Client: The target is a sigma-70 factor of DNA-directed RNA polymerase from Paenibacillus, or possibly one domain of it: MDEKEWTVHARHGDELAFNQLVSLHKRKLYSIAYSYLRNEADALEALQDSVCKAWLKKATLKDRDAFLPWITRILINGCIDELKRKQRVLPQSHAAYEGTHEMMSIYRMDLEIALARLKPKYRHVLTLKYYHDMTLPDIAKILDRPEGTIKTWLHQALKQVRKQINKGGEQYYGASGKLPASRN

The starting binder is a 123-residue nanobody: EVQLVESGGGLVQPGGSLRLSCAASGFTSDILVLSWVRQAPGKGLEWVATILTIITMTDYVDSVKGRFTISRDNAKKSLYLQMNSLRAEDTAVYYCAAARSARSPRNLYRDYRGQGTLVTVSS

Predicted structure:
């Protein structure tokens, strides 16, 4: 049974189909929640809450909508609300001292710093596109914006990240707009 | 009409184990979260563990991670808490709780709660 067939059944209250859809995407949804909340307990709580909300709202899942963009929108809204309650939305003062990491890929830290300086709309687009491999149509559904707007935001987000990473001079990078760092 | 009945409590030495059970009846389709909460003597309620009814996703308070395991059996309509490596600070009345999935700070939303079962950990 393919994912679209499971989605139709889940919309109509089929618990097994809903379970299959959540299980199929659970790792990606957790990774998205963690990218916003930066805390494992908070990310798991946000995921659990989103699964419960999605089950209660399953009738709003239209036949033409993909399950993943729909539940991801529920999750991101929950994460943003949690950040507002904790007042972590924009100034990320002292965030580096929450200690969190084991590690330390220096390349990861540079990219995370650049992302934290973006306006939220640009950070959402980059995170969903490059860390979570979502298509532009899916991102448009998640963020409730026209696909052309998402394309423009992605372009501006890449331009701003490139500017923040480029310390030595602009001519070295040319006009490509690609992210200069490799993924972790 | 939801009824939750806990059992399995008792006296145990530190390092020991107990398994708590909760029999549920009157379960409505909007009950999506099952939990164990506890109340130590003279203290308020503390959330211990949670499991969802529609999919197995669990979460635990930090002080019990690695020692306690929450589980459920939908066929028997039962909720369990396996408690290993018990400590004196685990002494409490343990309650089975059920909630709708709305918004859930892990320890604030409890629509239904049973009568409790006492666990005493004493050397």
């Amino acid at each position: 049974m393919d994912e679209k067939e499971w989605t139709v059944h889940a919309r109509h209250g089929d618990e097994l189909a809903f379970n299959q859809l959540v299980s199929l995407h659970k790792r990606k949804l957790y990774s998205i929640a963690y990218s916003y909340l930066r805390n494992e307990a908070d990310a798991l709580e946000a995921l659990q809450d989103s699964v419960c909300k999605a089950w209660l709202k399953k009738a709003t899942l239209k036949d033409r909508d993909a399950f993943l963009p729909w539940i991801t929108r529920i999750l991101i809204n929950g994460c943003i609300d949690e950040l507002k309650r904790k007042q972590r939305v924009l100034p990320q003062s002292h965030a580096a001292y929450e200690g969190t990491h084991e590690m330390m890929s220096i390349y990861r830290m540079d990219l995370e710093i650049a992302l934290a300086r973006l306006k939220p709309k640009y950070r959402h687009v980059l995170t969903l596109k490059y860390y979570h491999d979502m298509t532009l149509p899916d991102i448009a559904k998640i963020l409730d914006r026209p696909e052309g707007t998402i394309k423009t935001w992605l372009h501006q987000a890449l331009k701003q990240v490139r500017k923040q990473i480029n310390k030595g001079g602009e001519q070295y990078y040319g006009a490509s707009g690609k992210l200069p760092a490799s993924r972790n | 009409e939801v009824q939750l009945v806990e059992s399995g409590g008792g006296l145990v030495q530190p390092g020991g184990s107990l398994r708590l059970s909760c029999a549920a009846s009157g379960f409505t389709s909007d009950i999506l979260v099952l939990s164990w909460v506890r109340q130590a003597p003279g203290k308020g309620l503390e959330w211990v563990a949670t499991i969802l009814t529609i999919i197995t996703m669990t979460d635990y308070v930090d002080s019990v991670k690695g020692r306690f395991t929450i589980s459920r059996d939908n066929a028997k309509k039962s909720l369990y808490l396996q408690m290993n490596s018990l400590r004196a600070e685990d002494t409490a009345v343990y309650y089975c709780a059920a909630a709708r999935s709305a918004r859930s700070p892990r320890n604030l939303y409890r629509d239904y709660r049973g009568q409790g079962t006492l666990v005493t950990v004493s050397s």

How does it sit on the target?

Consultant: It lies across a helical surface. Every structure here, like every gain, loss or tie, is computed rather than measured. Numbering runs sequentially along each chain, with no antibody scheme.

CDR2 supplies most of the contact. Its Leu52 rests on target Gln48, Val51 and Cys52, Ile54 on target Phe18 and Trp55, and Ile55 on target Asn19 and Val22. Binder Met57 lies against target Lys26, Leu47, Gln48 and Val51, while binder Asp59 meets target Leu44. The backbones of binder Met57 and Thr58 hydrogen-bond to target Gln48.

From CDR1, Leu32 covers target Cys52, Trp55 and Leu56. From CDR3, Ser101 touches target Cys52, and Arg106 forms a salt bridge with target Glu45.

Client: Could M57L with P105L weaken the interaction?

Consultant: Unlikely; predicted binding stays similar, so the start remains the running best. Binder Leu57 keeps the backbone hydrogen bond and the packing on target Leu47 and Gln48, but lacks methionine's reach to Lys26 and Val51. Binder Pro105 only grazes target Glu45, and leucine there finds no lasting partner. Methionine's extra reach seems dispensable in this pairing.

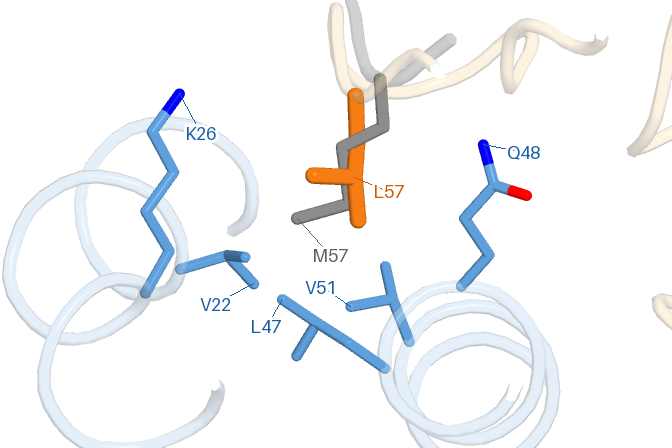
M57L beside target Val22, Lys26, Leu47, Gln48 and Val51, with the old side chain gray, the new one orange and target residues blue. Only one of the repeated predictions is pictured each time, with dashes for its possible hydrogen bonds; the text goes by what most predictions agree on, which may be fewer bonds.

Client: Is L32Y harmful or helpful to the complex?

Consultant: Harmful, by prediction. Binder Leu32 sits on the nonpolar patch of target Cys52, Trp55 and Leu56, whereas the tyrosine variant cannot be placed reliably. A larger ring with a polar tip may fit that patch poorly.

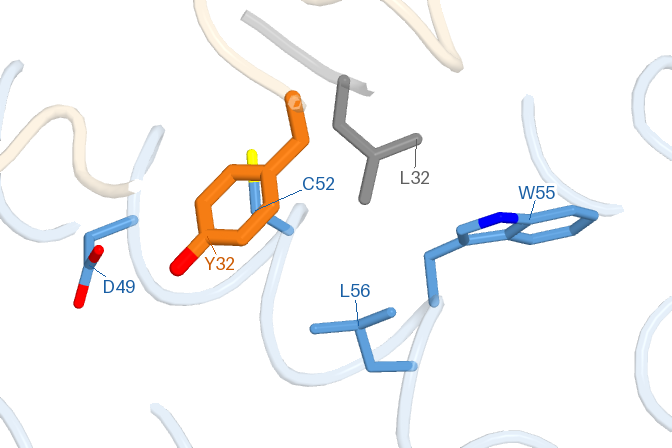
L32Y with target Asp49, Cys52, Trp55 and Leu56.

Client: Would you classify L52Y with R103Y as affinity-enhancing, affinity-reducing or neutral?

Consultant: Affinity-reducing, as modelled. Binder Leu52 packs against target Gln48, Val51 and Cys52, while binder Arg103 just brushes target Asp49. The variant has no dependable binding geometry. Crowding at binder position 52 is plausible, but either substitution could be responsible.

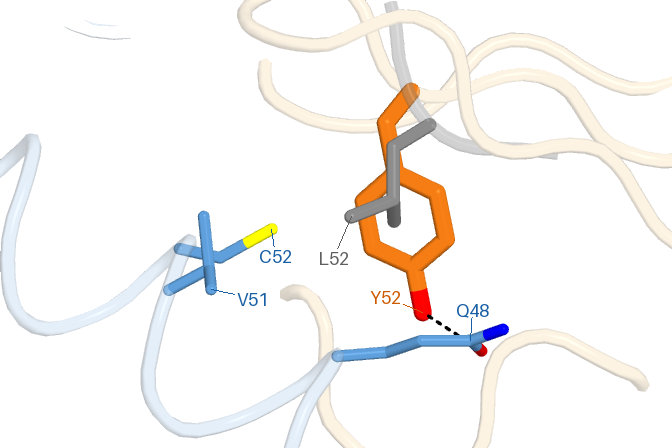
L52Y with target Gln48, Val51 and Cys52.

Client: Does A102V gain or lose affinity compared with the running best?

Consultant: Neither; predicted affinity is conserved, and the substitution is not kept. Binder Ala102 hardly reaches target Asp49 and Lys53, while valine rests against Asp49. However, binder Leu32 loses target Trp55, and binder Arg106 loses its salt bridge to target Glu45. The changes may cancel.

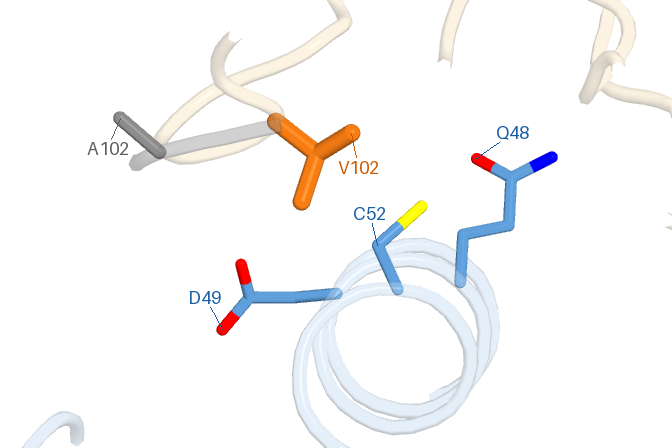
A102V with target Gln48, Asp49 and Cys52, the old binder superposed on the new pose.

Client: Which better describes I54N with S101F, a stronger binder or a weaker one?

Consultant: A weaker one, in the prediction. Binder Ile54 packs against target Phe18 and Trp55, its backbone bonding to target Asn19, and binder Ser101 meets target Cys52. No trustworthy pose emerges for the variant. Asparagine may be too polar for those aromatic neighbours, or phenylalanine too bulky for serine's place; the pair cannot tell us which.

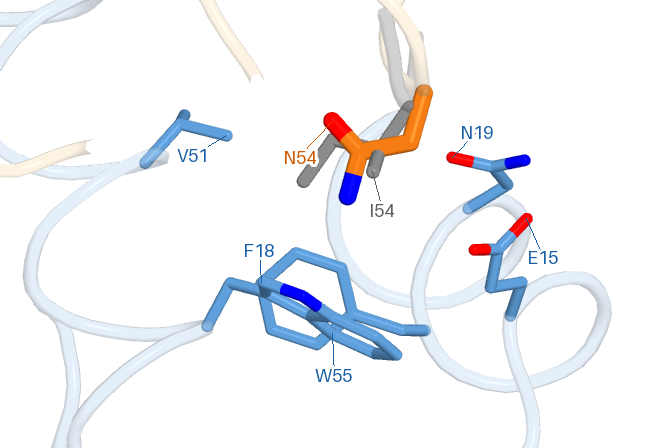
I54N superposed on the earlier pose, with target Glu15, Phe18, Asn19, Val51 and Trp55.

Client: Could L32Y with P105R weaken the interaction?

Consultant: Yes, it is expected to. It replaces binder Leu32 on its nonpolar patch and binder Pro105 near target Glu45, and the new contacts are uncertain. Since L32Y also fares worse alone, this says little about the arginine.

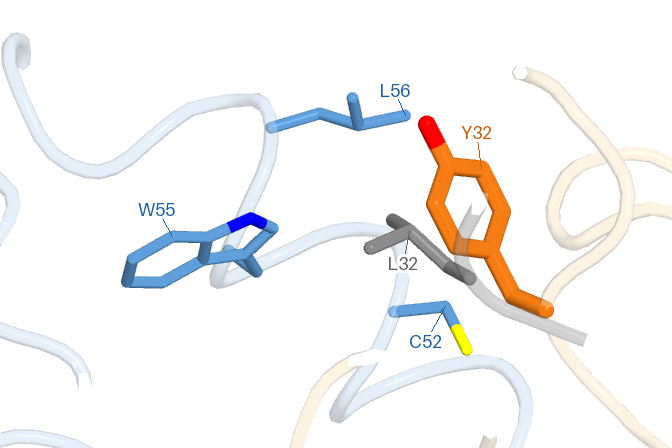
L32Y with target Cys52, Trp55 and Leu56.

Client: Is I54W harmful or helpful?

Consultant: It is predicted to be harmful. Isoleucine's packing on target Phe18 and Trp55 gives way to no clear arrangement. Tryptophan offers plenty of nonpolar surface, so the size or shape of its double ring may be the difficulty.

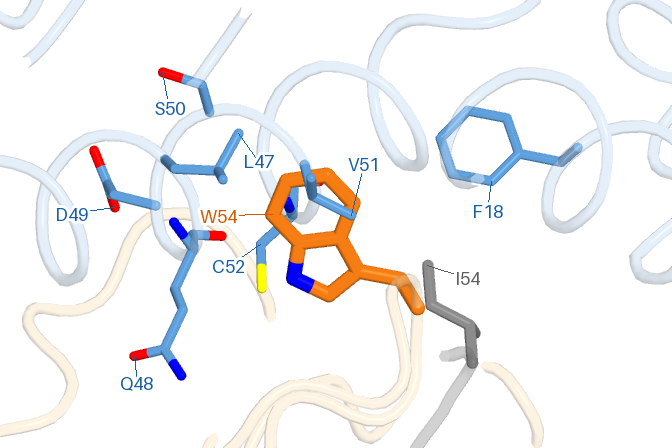
I54W superposed on the earlier pose, with target Phe18 and the stretch from Leu47 to Cys52.

Client: How would you classify I54F: enhancing, reducing or neutral?

Consultant: Strongly affinity-enhancing in the prediction, and it becomes the running best. Binder Phe54 retains target Phe18 and Trp55 and adds Glu15, Val51 and Cys52, though the backbone bond to target Asn19 disappears. A single flat ring appears to fill this largely hydrophobic site better than isoleucine does. Elsewhere, binder Lys65 gains a salt bridge to target Glu40, while binder Arg106 lets go of target Glu45.

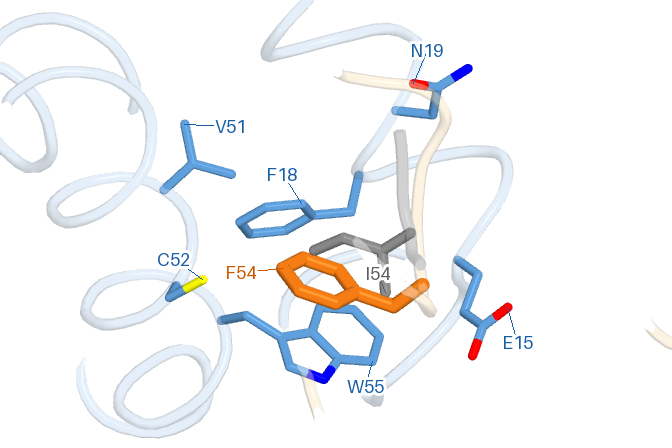
I54F with target Glu15, Phe18, Asn19, Val51, Cys52 and Trp55.

Client: Does adding L32K gain or lose affinity?

Consultant: It loses a great deal of predicted affinity. The nanobody adopts a different pose, with Lys32 against target Tyr130 and salt-bridged to target Asp133, in place of leucine's contacts with Cys52, Trp55 and Leu56. Burying a charge on that original patch is probably costly. A new salt bridge alone is no sign of improvement.

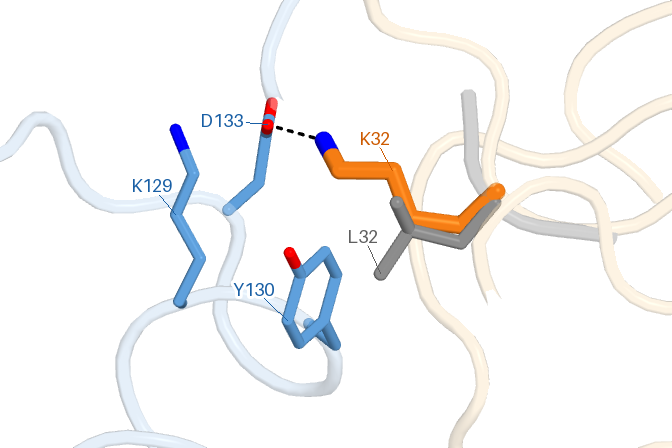
L32K with target Lys129, Tyr130 and Asp133, the old binder superposed on the new pose.

Client: Is the D59E variant a stronger binder than the running best, or a weaker one?

Consultant: Neither; it is modelled to bind equivalently, so binder Asp59 stays. Both acids lean on target Leu44. Binder Ile55 picks up target Phe18, but binder Met57 loses target Lys26 and its backbone bond to Gln48. The bridge from binder Lys65 to target Glu40 also goes, suggesting that it is not essential.

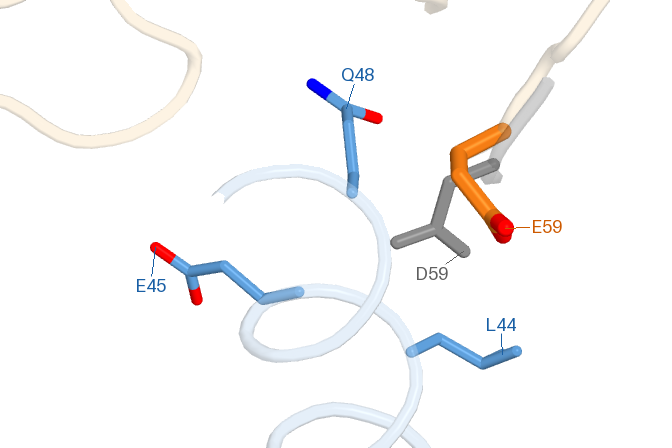
D59E with target Leu44, Glu45 and Gln48.

Client: Could L52F weaken the interaction?

Consultant: Yes, the predicted weakening is large. Binder Leu52 fits against target Val51 and Cys52, and with phenylalanine the nanobody finds no convincing placement. Together with the earlier variant containing L52Y, this suggests too little room for a ring.

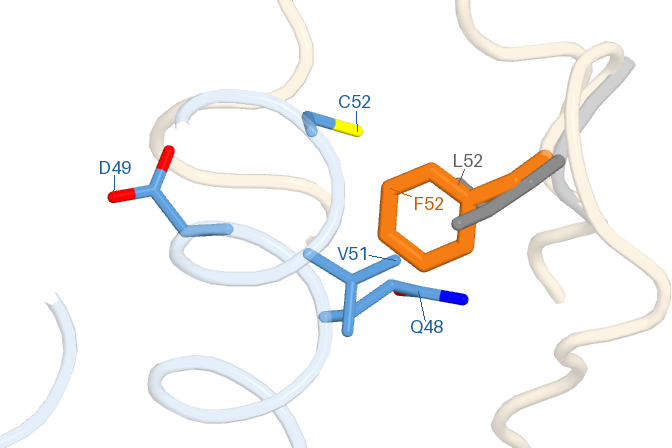
L52F superposed on the earlier pose, with target Gln48, Asp49, Val51 and Cys52.

Client: Does R103I harm or help the complex?

Consultant: It harms it, as computed. Both arginine and isoleucine merely skim target Glu45 and Asp49, and binder Lys65 loses its bridge to target Glu40. The direct contacts do not explain the decline, though positive charge may be useful near these acids.

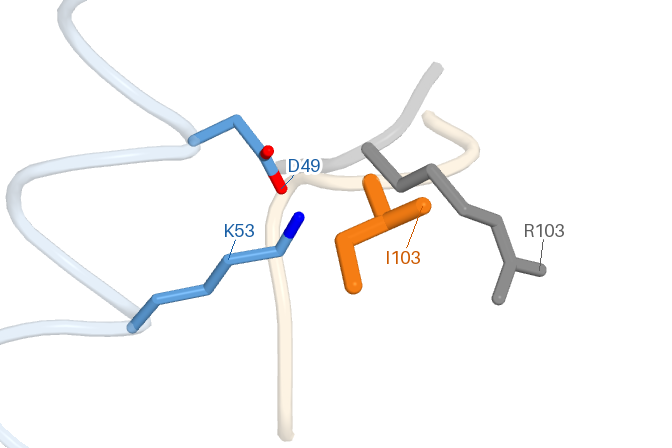
R103I with target Asp49 and Lys53.

Client: How does P105R alone classify against the running best?

Consultant: As affinity-enhancing, by prediction, and it is carried forward with I54F. In the preceding design, binder Pro105 simply rests against target Glu45. Arginine keeps that contact and adds a salt bridge and a backbone hydrogen bond to the same residue. This charge pairing plausibly outweighs the loss of binder Met57's backbone bond to target Gln48. A useful substitution can thus turn up in a losing pair, as this one does with L32Y.

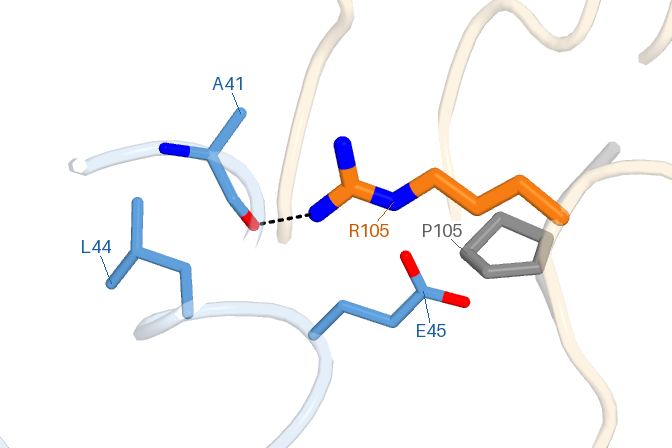
P105R with target Ala41, Leu44 and Glu45.

Client: Does F54L gain or lose affinity from there?

Consultant: It loses predicted affinity. Binder Leu54 holds target Glu15, Phe18 and Trp55 and restores the backbone bond to Asn19, but misses Val51 and Cys52. Binder Lys65 loses its bridge too. Gains elsewhere, including binder Ile55 on target Ser23 and a bridge from binder Arg106 to target Glu82, do not compensate. The ring's reach seems to matter beyond hydrophobicity alone.

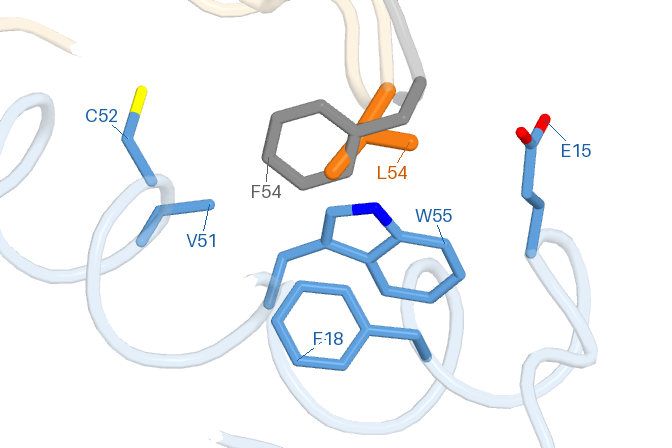
F54L with target Glu15, Phe18, Val51, Cys52 and Trp55.

Client: Does T56L make a stronger binder or a weaker one?

Consultant: A weaker one, as modelled. Binder Thr56 lightly touches target Asn19, while leucine makes no consistent contact. Binder Leu52 also loses target Gln48, binder Lys65 its bridge, and binder Arg105 its backbone bond to target Glu45. Leucine may disturb how the loop sits while burying nothing against the target.

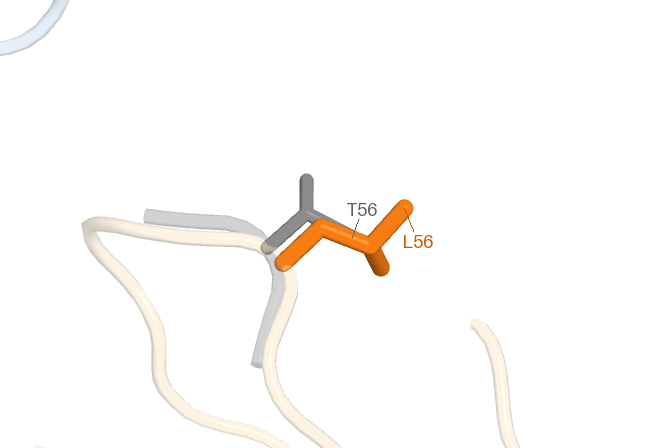
T56L, with no target residue near enough to be drawn.

Client: Could T56P with S104G weaken the interaction?

Consultant: Unlikely; it is predicted to strengthen it, and both join the running best. Binder Pro56 grazes target Asn19 much as threonine does. Binder Gly104 makes a backbone hydrogen bond to target Glu45, which serine scarcely reaches.

The backbones of binder Met57 and Ala102 gain bonds to target Gln48 and Asp49, respectively. Binder Arg105 trades its backbone bond with target Glu45 for a hydrogen bond to Gln48. Binder Leu32 loses target Trp55, and binder Met57 loses target Lys26. Proline may stiffen CDR2 while glycine lets CDR3 settle closer, but neither can be credited separately.

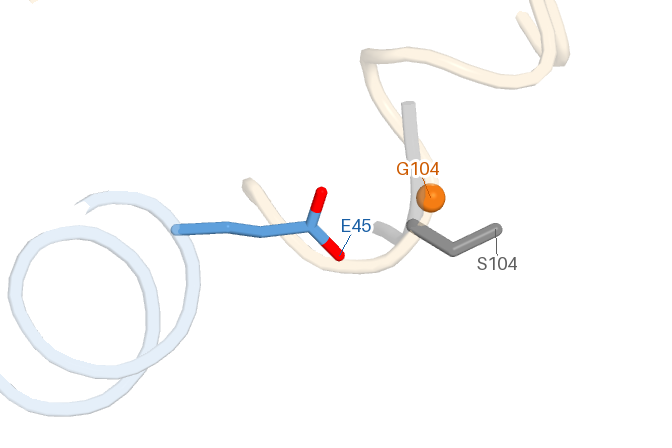
S104G with target Glu45.

Client: Which design is best overall?

Consultant: The one carrying I54F, T56P, S104G and P105R. It is predicted to bind far better than the start, with a confidently modelled interface: EVQLVESGGGLVQPGGSLRLSCAASGFTSDILVLSWVRQAPGKGLEWVATILTFIPMTDYVDSVKGRFTISRDNAKKSLYLQMNSLRAEDTAVYYCAAARSARGRRNLYRDYRGQGTLVTVSS

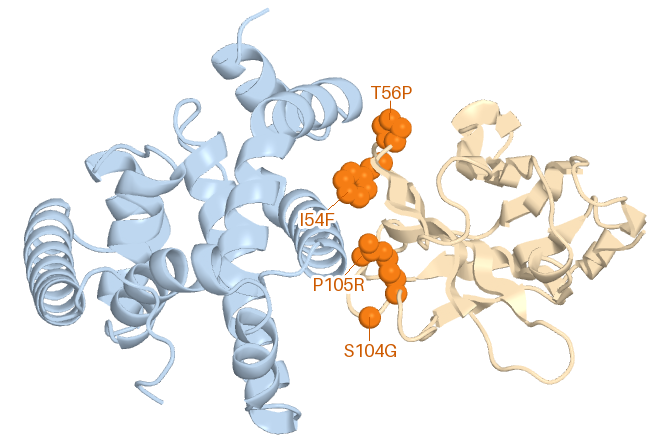
The whole final complex, with the target pale blue, the binder pale orange and side chains that differ from the start as orange spheres.

Client: What does this target want from a binder?

Consultant: The predictions favor a closely fitted hydrophobic core. Binder position 54 does best with phenylalanine, spanning target Phe18, Val51, Cys52 and Trp55. Leucine suits binder positions 32 and 52, both against target Cys52, while binder Ile55 and Met57 extend the packing.

Beside that core, they favor a CDR3 that complements target Glu45 and Asp49, with arginine at binder positions 103 and 105 and a backbone close enough to hydrogen-bond. Binder Pro56 and Gly104 are favored as a pair.

On the binder, they argue against tyrosine or lysine at 32, aromatic rings at 52, tryptophan or smaller aliphatic side chains at 54, leucine at 56 and isoleucine at 103. Extra hydrophobic bulk appears to pay only where the target has a matching space for it.